The target is the bacillithiol system redox-active protein YtxJ from Acidobacteriota, or possibly one domain of it.

Target sequence, whose residues take no prefix: MKAQFKEFYEVEKLEELFKASHNKPVVFFKHSMTCPISKNVLREIAEVDSEIWLMVVQDARKVSNAFAEKTGIKHESPQTVVIKDGKPIYNASHYDATASDVESVISEFEAVK

Starting antibody Fv, numbered sequentially along its heavy (H:) and light (L:) chains: VH: EVQLVESGGGLVQPGGSLRLSCAASGLTFNGNFMRWVRQAPGKGLEWVSLILSSGRTVYADSVKGRFIISRHNSKNILYLQMNSLRAEDTAVYFCARKDKGLKYEVWGQGTAVTVSA VL: DIQLTQSPSFLSASVGDRVTITCRASQGINKYAAWYQQKPGRAPKLLIYAASNLASGVPSRFSGSGSGTVFTLTISSLQPEDFATYYCQQHRKFPYTFGQGTKLEIK

Predicted starting complex, target first:
Amino acid sequence: MKAQFKEFYEVEKLEELFKASHNKPVVFFKHSMTCPISKNVLREIAEVDSEIWLMVVQDARKVSNAFAEKTGIKHESPQTVVIKDGKPIYNASHYDATASDVESVISEFEAVK
Amino acid sequence: EVQLVESGGGLVQPGGSLRLSCAASGLTFNGNFMRWVRQAPGKGLEWVSLILSSGRTVYADSVKGRFIISRHNSKNILYLQMNSLRAEDTAVYFCARKDKGLKYEVWGQGTAVTVSA
Amino acid sequence: DIQLTQSPSFLSASVGDRVTITCRASQGINKYAAWYQQKPGRAPKLLIYAASNLASGVPSRFSGSGSGTVFTLTISSLQPEDFATYYCQQHRKFPYTFGQGTKLEIK
């Protein structure tokens, strides 16, 4: 597991993360604790070498709903979304999400070393 | 069960245009990842373009600025508009998408494009 | 772009043989390599994803290994239906480039 999962619950934090997306891509994952598909996709996404901001829908319904409203992306769980410059540059629901695609999307904005 | 069928290939002169279609049958979900891959006669596979579920498009350098990938949301059709065609664009064009995560992929049969004077 | 070089480009082998095909990437691609089989006149078929995972419906005689820059596809006991061209592909960075292919003929 390479991902650093970070839970959050507040719309204020969501706004912070969207602002931060102007510096580098921000990875969000909507997780359902009761969904077998969500558990499987979480394990897949755990291979992404990045911070991943986790919305556990059972505990974070308000912020999960705010995310859908802010992005215009229909809520689903599991759902993987990458935000850059305040806009979605990747979204995938259920088994459509793969670690390799997320890493490819992130790497396009990787700073020159 | 998802099936992909390409159409729109044919013979065209250099500088001309063609639009390829890839019709998907079966259930369609947001987030399905679709792409074009081509194969020149007697040659290997070349990745051409993809469209992410977000609508973001990515192209191989050899086609960037000339080809436009797009998708019809309600019809589940993937398009490839090919402009300013060159002889080196001669190939069979396949569309493909991932299914069941990475464990399975669906490919069409291909549609042949010939660019010749 | 990440270049993938396959070796050998051509291979002839007998039914029952163990066959290994190597794919070398010009830069690290983690485990994000896939292997495809293609028969003449047909679309490619996914065999292996994420370096070592067997795709759905693929016989267990196929296996993959590797990480970083070097990856292998192995067929443990070659069958007559395995004659085909094999391609590796990387999914680490766009464009998702393919190797040049390895043509496998069965004696």

Every structure and binding outcome here is computed, and none is measured.

Problem: What does tyrosine in place of H:Arg56, in CDR-H2, do?

Solution: It is predicted to boost binding. Arginine forms a salt bridge with Glu108, whereas tyrosine hydrogen-bonds to that residue and packs against both it and Phe109. The ring probably helps by covering helix surface while keeping a polar link. This variant becomes the parent sequence.

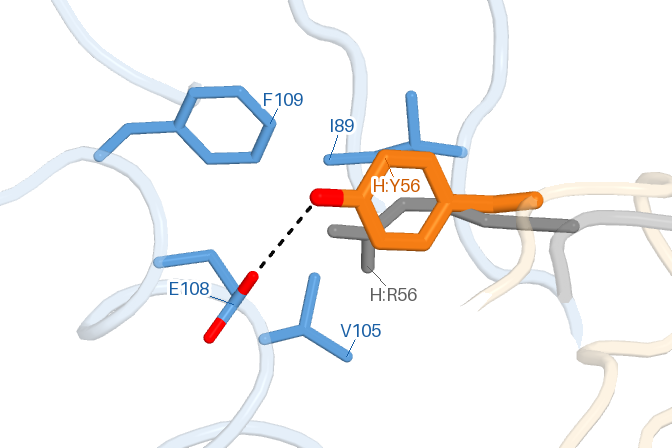
Tyrosine in place of H:Arg56 near Ile89, Val105, Glu108 and Phe109, with the old side chain gray, the new one orange and target residues blue. Here and below, any dashes link polar atoms that lie close in one sampled model; the text follows the consensus of the predictions, so the two can differ.

Problem: How does asparagine in place of H:Gly31, in CDR-H1, fare?

Solution: Predicted binding is essentially unchanged. Glycine has no stable contact, and asparagine rests against Ala92, apparently to little benefit. The parent sequence stays.

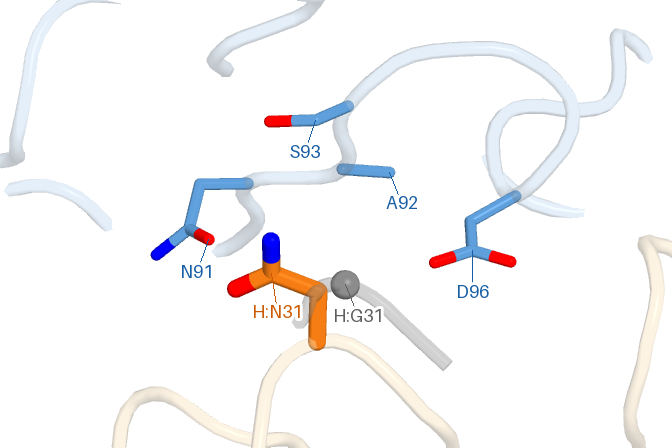
Asparagine in place of H:Gly31, near Asn91, Ala92, Ser93 and Asp96.

Problem: What follows from leucine in place of H:Phe33, tryptophan in place of L:Phe94 and isoleucine in place of L:Tyr96?

Solution: The variant is a far poorer predicted binder, with no reliable pose. In the parent sequence, H:Phe33 lies against Tyr90 and Asp101, L:Phe94 covers Ser104, Val105 and Glu108, and L:Tyr96 hydrogen-bonds to Ser104. Isoleucine cannot make that bond and tryptophan may crowd the helix, but the effects cannot be separated.

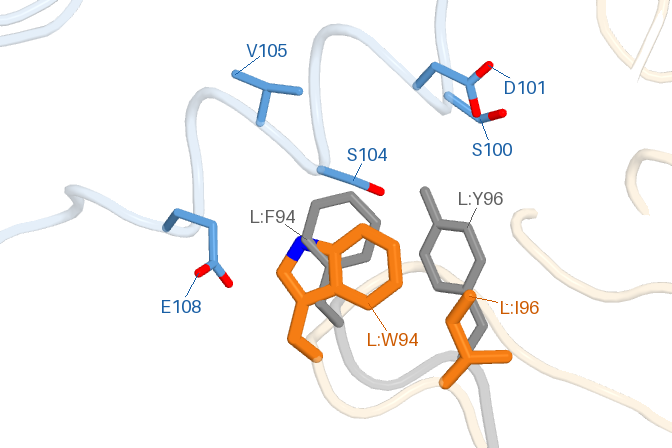
Tryptophan at L:94 and isoleucine at L:96, laid onto the earlier pose near Asp101, Ser104, Val105 and Glu108.

Problem: What about arginine in place of H:Phe29, valine in place of H:Leu52 and histidine in place of H:Ser53?

Solution: This set is predicted to diminish binding sharply, leaving the complex uncertain. H:Phe29 has no stable target contact, H:Leu52 grazes Ile89 and Val105, and H:Ser53 hydrogen-bonds to the Asn91 backbone. Histidine may be too bulky so near the strand, or losing the phenylalanine may unsettle CDR-H1.

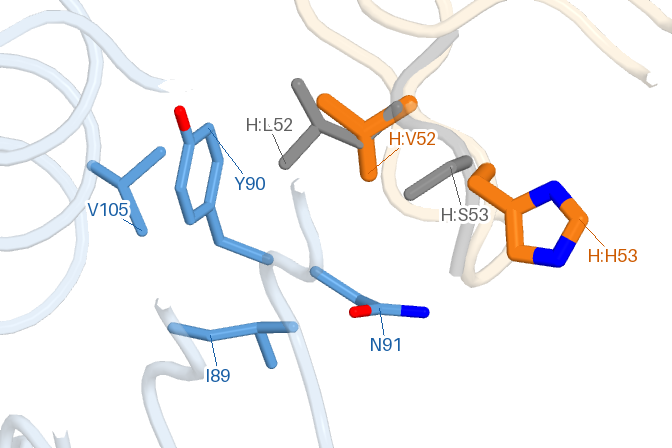
Histidine at H:53 and valine at H:52, near Ile89, Tyr90, Asn91 and Val105.

Problem: How does the design respond to tyrosine in place of H:Asn32, aspartate in place of L:Arg92 and glutamine in place of L:Tyr96?

Solution: It becomes a much poorer predicted binder and cannot be placed reliably. H:Asn32 only brushes Asp96, but L:Arg92 and L:Tyr96 hydrogen-bond to the helix at Ser104, with the arginine also reaching Ser107. Bringing aspartate toward this acidic helix is one plausible cost.

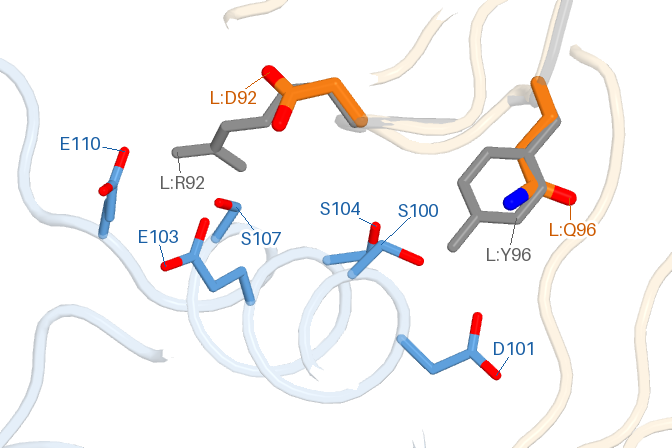
Aspartate at L:92 and glutamine at L:96, laid onto the earlier pose near Asp101, Glu103, Ser104 and Ser107.

Problem: What is the effect of valine in place of H:Lys100, in CDR-H3?

Solution: Predicted binding holds level. Valine packs on Tyr95 and Thr98, where lysine only skims Tyr95. However, H:Gly101 loses its backbone hydrogen bond to Tyr95 and H:Leu102 leaves Thr98, so gains and losses may cancel. The mutation is not kept.

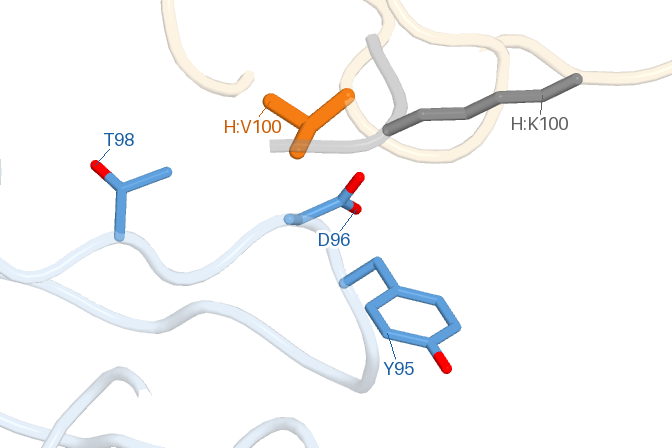
Valine in place of H:Lys100, near Tyr95, Asp96 and Thr98.

Problem: What happens with arginine in place of H:Asn32?

Solution: It makes no appreciable difference to predicted binding and is set aside. Arginine turns a glancing contact with Asp96 into packing and a salt bridge. Pairing charges means stripping water from both, which may offset the gain.

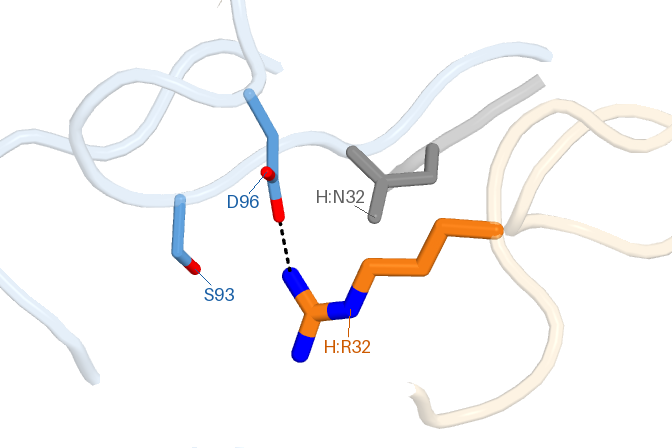
Arginine in place of H:Asn32, near Ser93 and Asp96.

Problem: How does asparagine in place of L:Arg92, in CDR-L3, compare?

Solution: This mutation is predicted to diminish binding. The backbone hydrogen bond to Ser104 survives, but the bond to Ser107 goes. Arginine's reach, and perhaps its positive charge, seems to suit this helix.

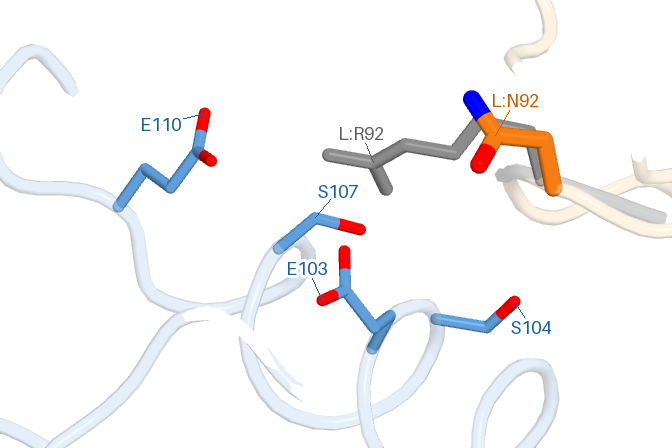
Asparagine in place of L:Arg92, near Glu103, Ser104, Ser107 and Glu110.

Problem: What comes of histidine in place of H:Asn32, glutamine in place of H:Lys98 and lysine in place of L:Tyr96?

Solution: The result is a poorer predicted binder. Histidine makes no lasting contact, and glutamine reduces the Asp101 salt bridge to a hydrogen bond. The new lysine merely grazes Asp101 and Ser104, giving up tyrosine's packing and hydrogen bond at Ser104. Either of the latter losses could contribute.

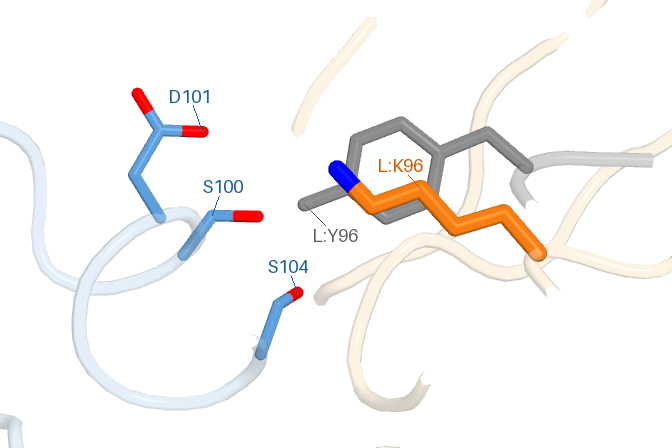
Lysine in place of L:Tyr96, near Ser100, Asp101 and Ser104.

Problem: What do asparagine in place of H:Phe29, tyrosine in place of H:Lys98 and glutamine in place of L:Tyr32 do together?

Solution: They are predicted to diminish binding greatly, and no dependable pose emerges. Tyrosine cannot reproduce the H:Lys98 salt bridge to Asp101, and glutamine lacks the ring that L:Tyr32 lays against Ser100. Replacing H:Phe29 could also matter through the loop's fold.

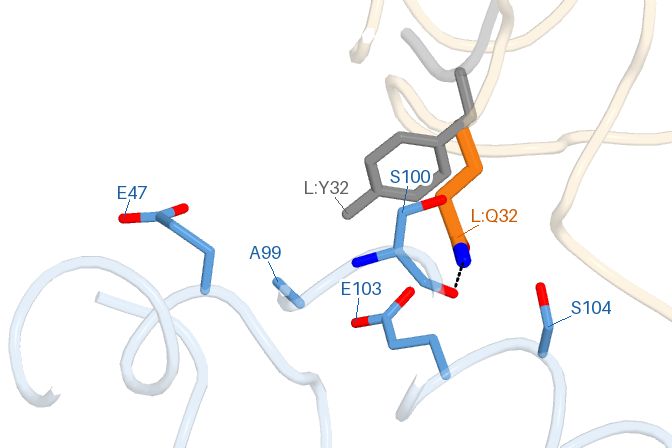
Glutamine in place of L:Tyr32, near Glu47, Ala99, Ser100, Glu103 and Ser104.

Problem: What about alanine in place of H:Thr57, proline in place of H:Lys100 and arginine in place of H:Gly101?

Solution: Together they make a better predicted binder, which becomes the parent sequence. The contacts do not explain why. H:57 has no stable contact before or after, proline only brushes Tyr95 and Asp96, and arginine grazes Tyr95 without glycine's backbone hydrogen bond. Proline might stiffen CDR-H3, but this round does not isolate it.

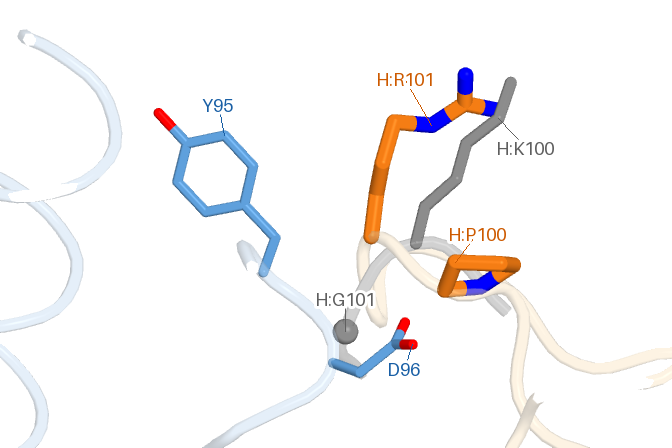
Arginine at H:101 and proline at H:100 near Tyr95 and Asp96, with the old binder laid onto the new pose.

Problem: How does isoleucine in place of H:Leu102, in CDR-H3, fare?

Solution: The swap is predicted to diminish binding. Leucine packs against Thr98, while isoleucine keeps no stable contact, and new light-chain contacts do not make up for it. Branching closer to the backbone probably suits this spot less well.

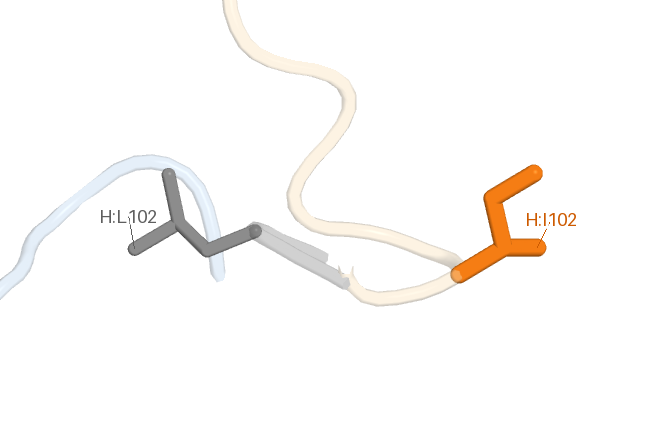
Isoleucine in place of H:Leu102, with the old binder laid onto the new pose and no target residue close enough to draw.

Problem: What follows from tryptophan in place of H:Leu52, arginine in place of L:Lys93 and tyrosine in place of L:Phe94?

Solution: This is a far poorer predicted binder, lacking a trustworthy pose. The original residues all lie against the helix: H:Leu52 at Val105, L:Lys93 at Ser107, and L:Phe94 at Ser104 and Glu108. Each replacement is larger, so crowding is a reasonable guess.

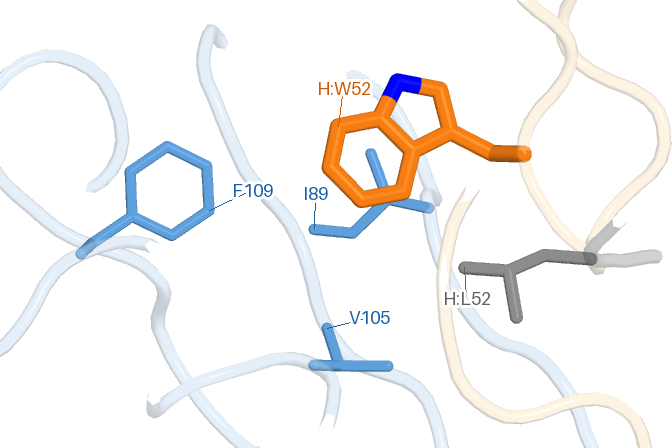
Tryptophan in place of H:Leu52, near Ile89, Val105 and Phe109.

Problem: What happens with isoleucine in place of H:Leu52, leucine in place of H:Ser54 and phenylalanine in place of H:Tyr56?

Solution: The combination is predicted to diminish binding substantially. Isoleucine loosens the packing on Val105, and leucine loses serine's packing and hydrogen bond at Ile89. Phenylalanine still meets Phe109 but lets go of Glu108. CDR-H2 appears to need polar links as well as nonpolar surface.

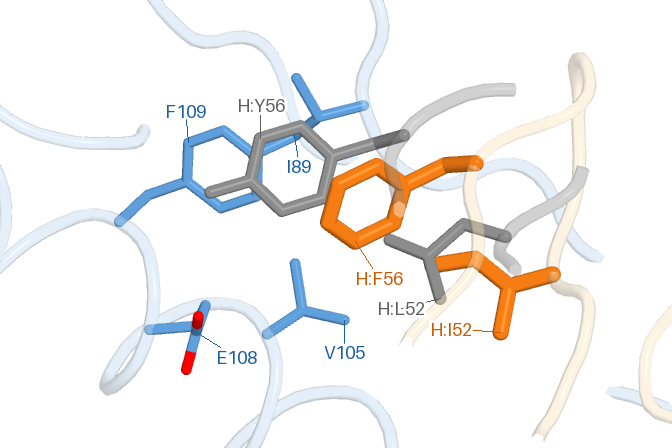
Phenylalanine at H:56 and isoleucine at H:52, near Ile89, Val105, Glu108 and Phe109.

Problem: How do glutamine in place of H:Phe33, isoleucine in place of H:Asp99 and lysine in place of H:Tyr104 compare?

Solution: They are predicted to boost binding, and all pass into the parent sequence. Glutamine trades packing on Tyr90 and Asp101 for a hydrogen bond to Asp101. H:99 and H:104 have no stable target contact before or after, though the added positive net charge may suit this acidic surface. H:Tyr56 also gains packing on Ile89, and H:Pro100 on Asp96 and Thr98. The credit belongs to the set.

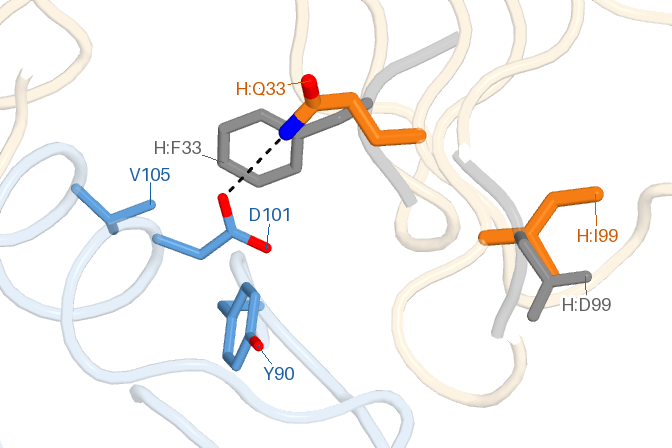
Glutamine at H:33 and isoleucine at H:99, with Tyr90, Asp101 and Val105.

Problem: What is the effect of aspartate in place of H:Leu52, valine in place of H:Tyr56 and lysine in place of H:Arg101?

Solution: A much poorer predicted binder results, with its placement unresolved. Aspartate would put a charge where leucine skims Ile89, Tyr90 and Val105. Valine lacks tyrosine's reach across Ile89, Glu108 and Phe109, and lysine may not match arginine's packing on Tyr95.

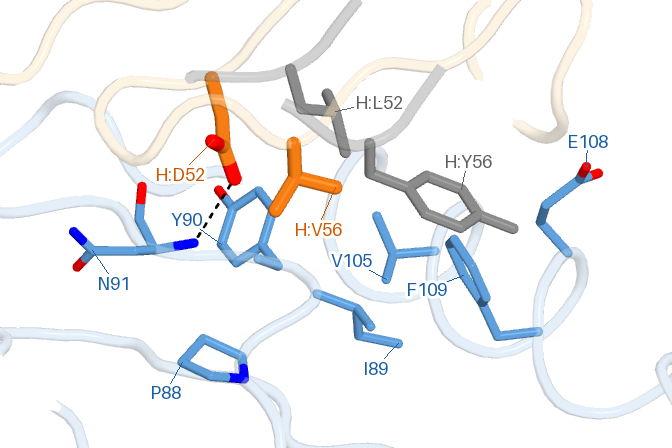
Valine at H:56 and aspartate at H:52, near Ile89, Tyr90, Val105, Glu108 and Phe109.

Problem: What about glycine in place of H:Ser54, glycine in place of H:Tyr56 and isoleucine in place of L:Arg92?

Solution: These mutations are predicted to diminish binding. The glycines give up the hydrogen bonds to Ile89 and Glu108, although H:Val58 now packs against Glu108 and Phe109. Isoleucine touches Ser100 and Glu103 but forfeits arginine's Glu103 salt bridge and Ser107 hydrogen bond. The new packing seems an inadequate substitute.

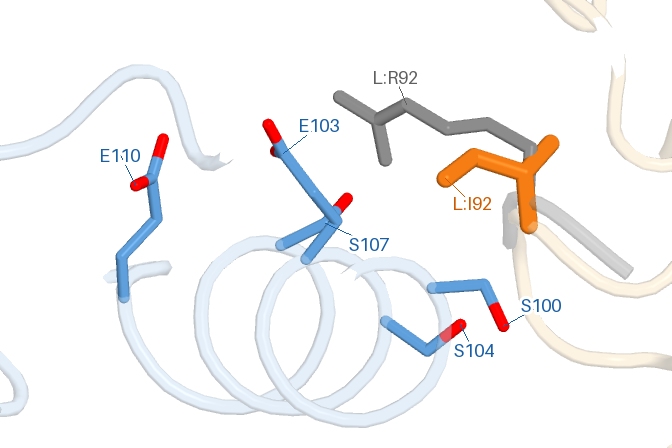
Isoleucine in place of L:Arg92, near Ser100, Glu103, Ser104, Ser107 and Glu110.

Problem: What comes of arginine in place of L:Lys31, asparagine in place of L:Arg92 and histidine in place of L:Phe94?

Solution: The variant is a far poorer predicted binder, and its pose is uncertain. Arginine could in principle retain the L:Lys31 salt bridge to Glu47. Asparagine at L:92 was already unfavorable alone in an earlier parent sequence, and histidine may replace phenylalanine's packing on Ser104 and Glu108 poorly.

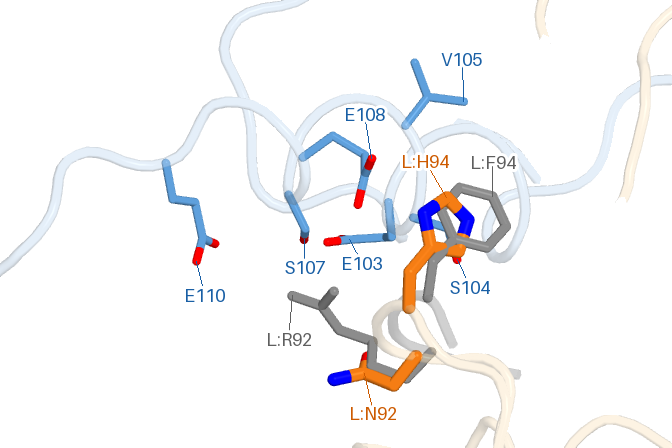
Asparagine at L:92 and histidine at L:94, laid onto the earlier pose near Glu103, Ser104, Ser107 and Glu108.

The best design carries H:Gln33, H:Tyr56, H:Ala57, H:Ile99, H:Pro100, H:Arg101 and H:Lys104. It is a far better predicted binder than the start, with a confidently modelled interface.

Final sequence: VH: EVQLVESGGGLVQPGGSLRLSCAASGLTFNGNQMRWVRQAPGKGLEWVSLILSSGYAVYADSVKGRFIISRHNSKNILYLQMNSLRAEDTAVYFCARKIPRLKKEVWGQGTAVTVSA VL: DIQLTQSPSFLSASVGDRVTITCRASQGINKYAAWYQQKPGRAPKLLIYAASNLASGVPSRFSGSGSGTVFTLTISSLQPEDFATYYCQQHRKFPYTFGQGTKLEIK

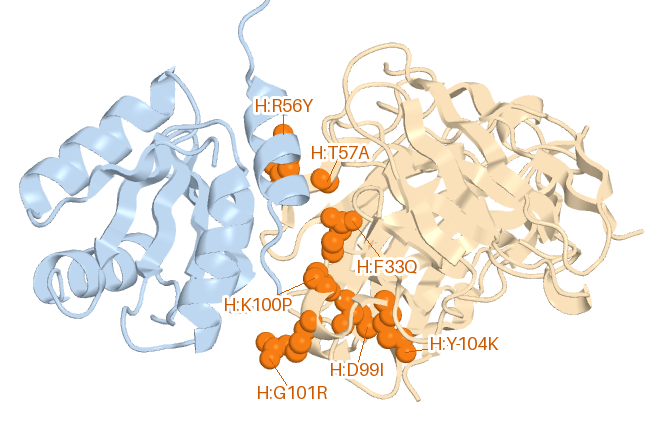
The final complex, with the target pale blue, the binder pale orange and the side chains that differ from the start as orange spheres.

The predictions favor a binder that meets the target's acidic helix with hydrogen-bond donors, positive charges and well-fitted rings. Single mutations give the clearest support to tyrosine at H:56 against Glu108 and Phe109, arginine at L:92 by Glu103 and Ser107, and leucine over isoleucine at H:102.

With less direct evidence, they favor H:Lys98 and H:Gln33 at Asp101, L:Phe94 and L:Tyr96 around Ser104, and L:Tyr32 over Ala99 and Ser100. Small hydroxyl side chains at H:53 and H:54 suit the strand backbone at Asn91 and Ile89, while H:Pro100 and H:Arg101 cover the loop from Tyr95 to Thr98.

The models discourage combinations that replace H:Leu52, L:Phe94 or L:Tyr96, or that strip the hydroxyls from CDR-H2, though individual blame remains uncertain. Extra contacts at H:31 or H:32 bring no predicted gain in themselves.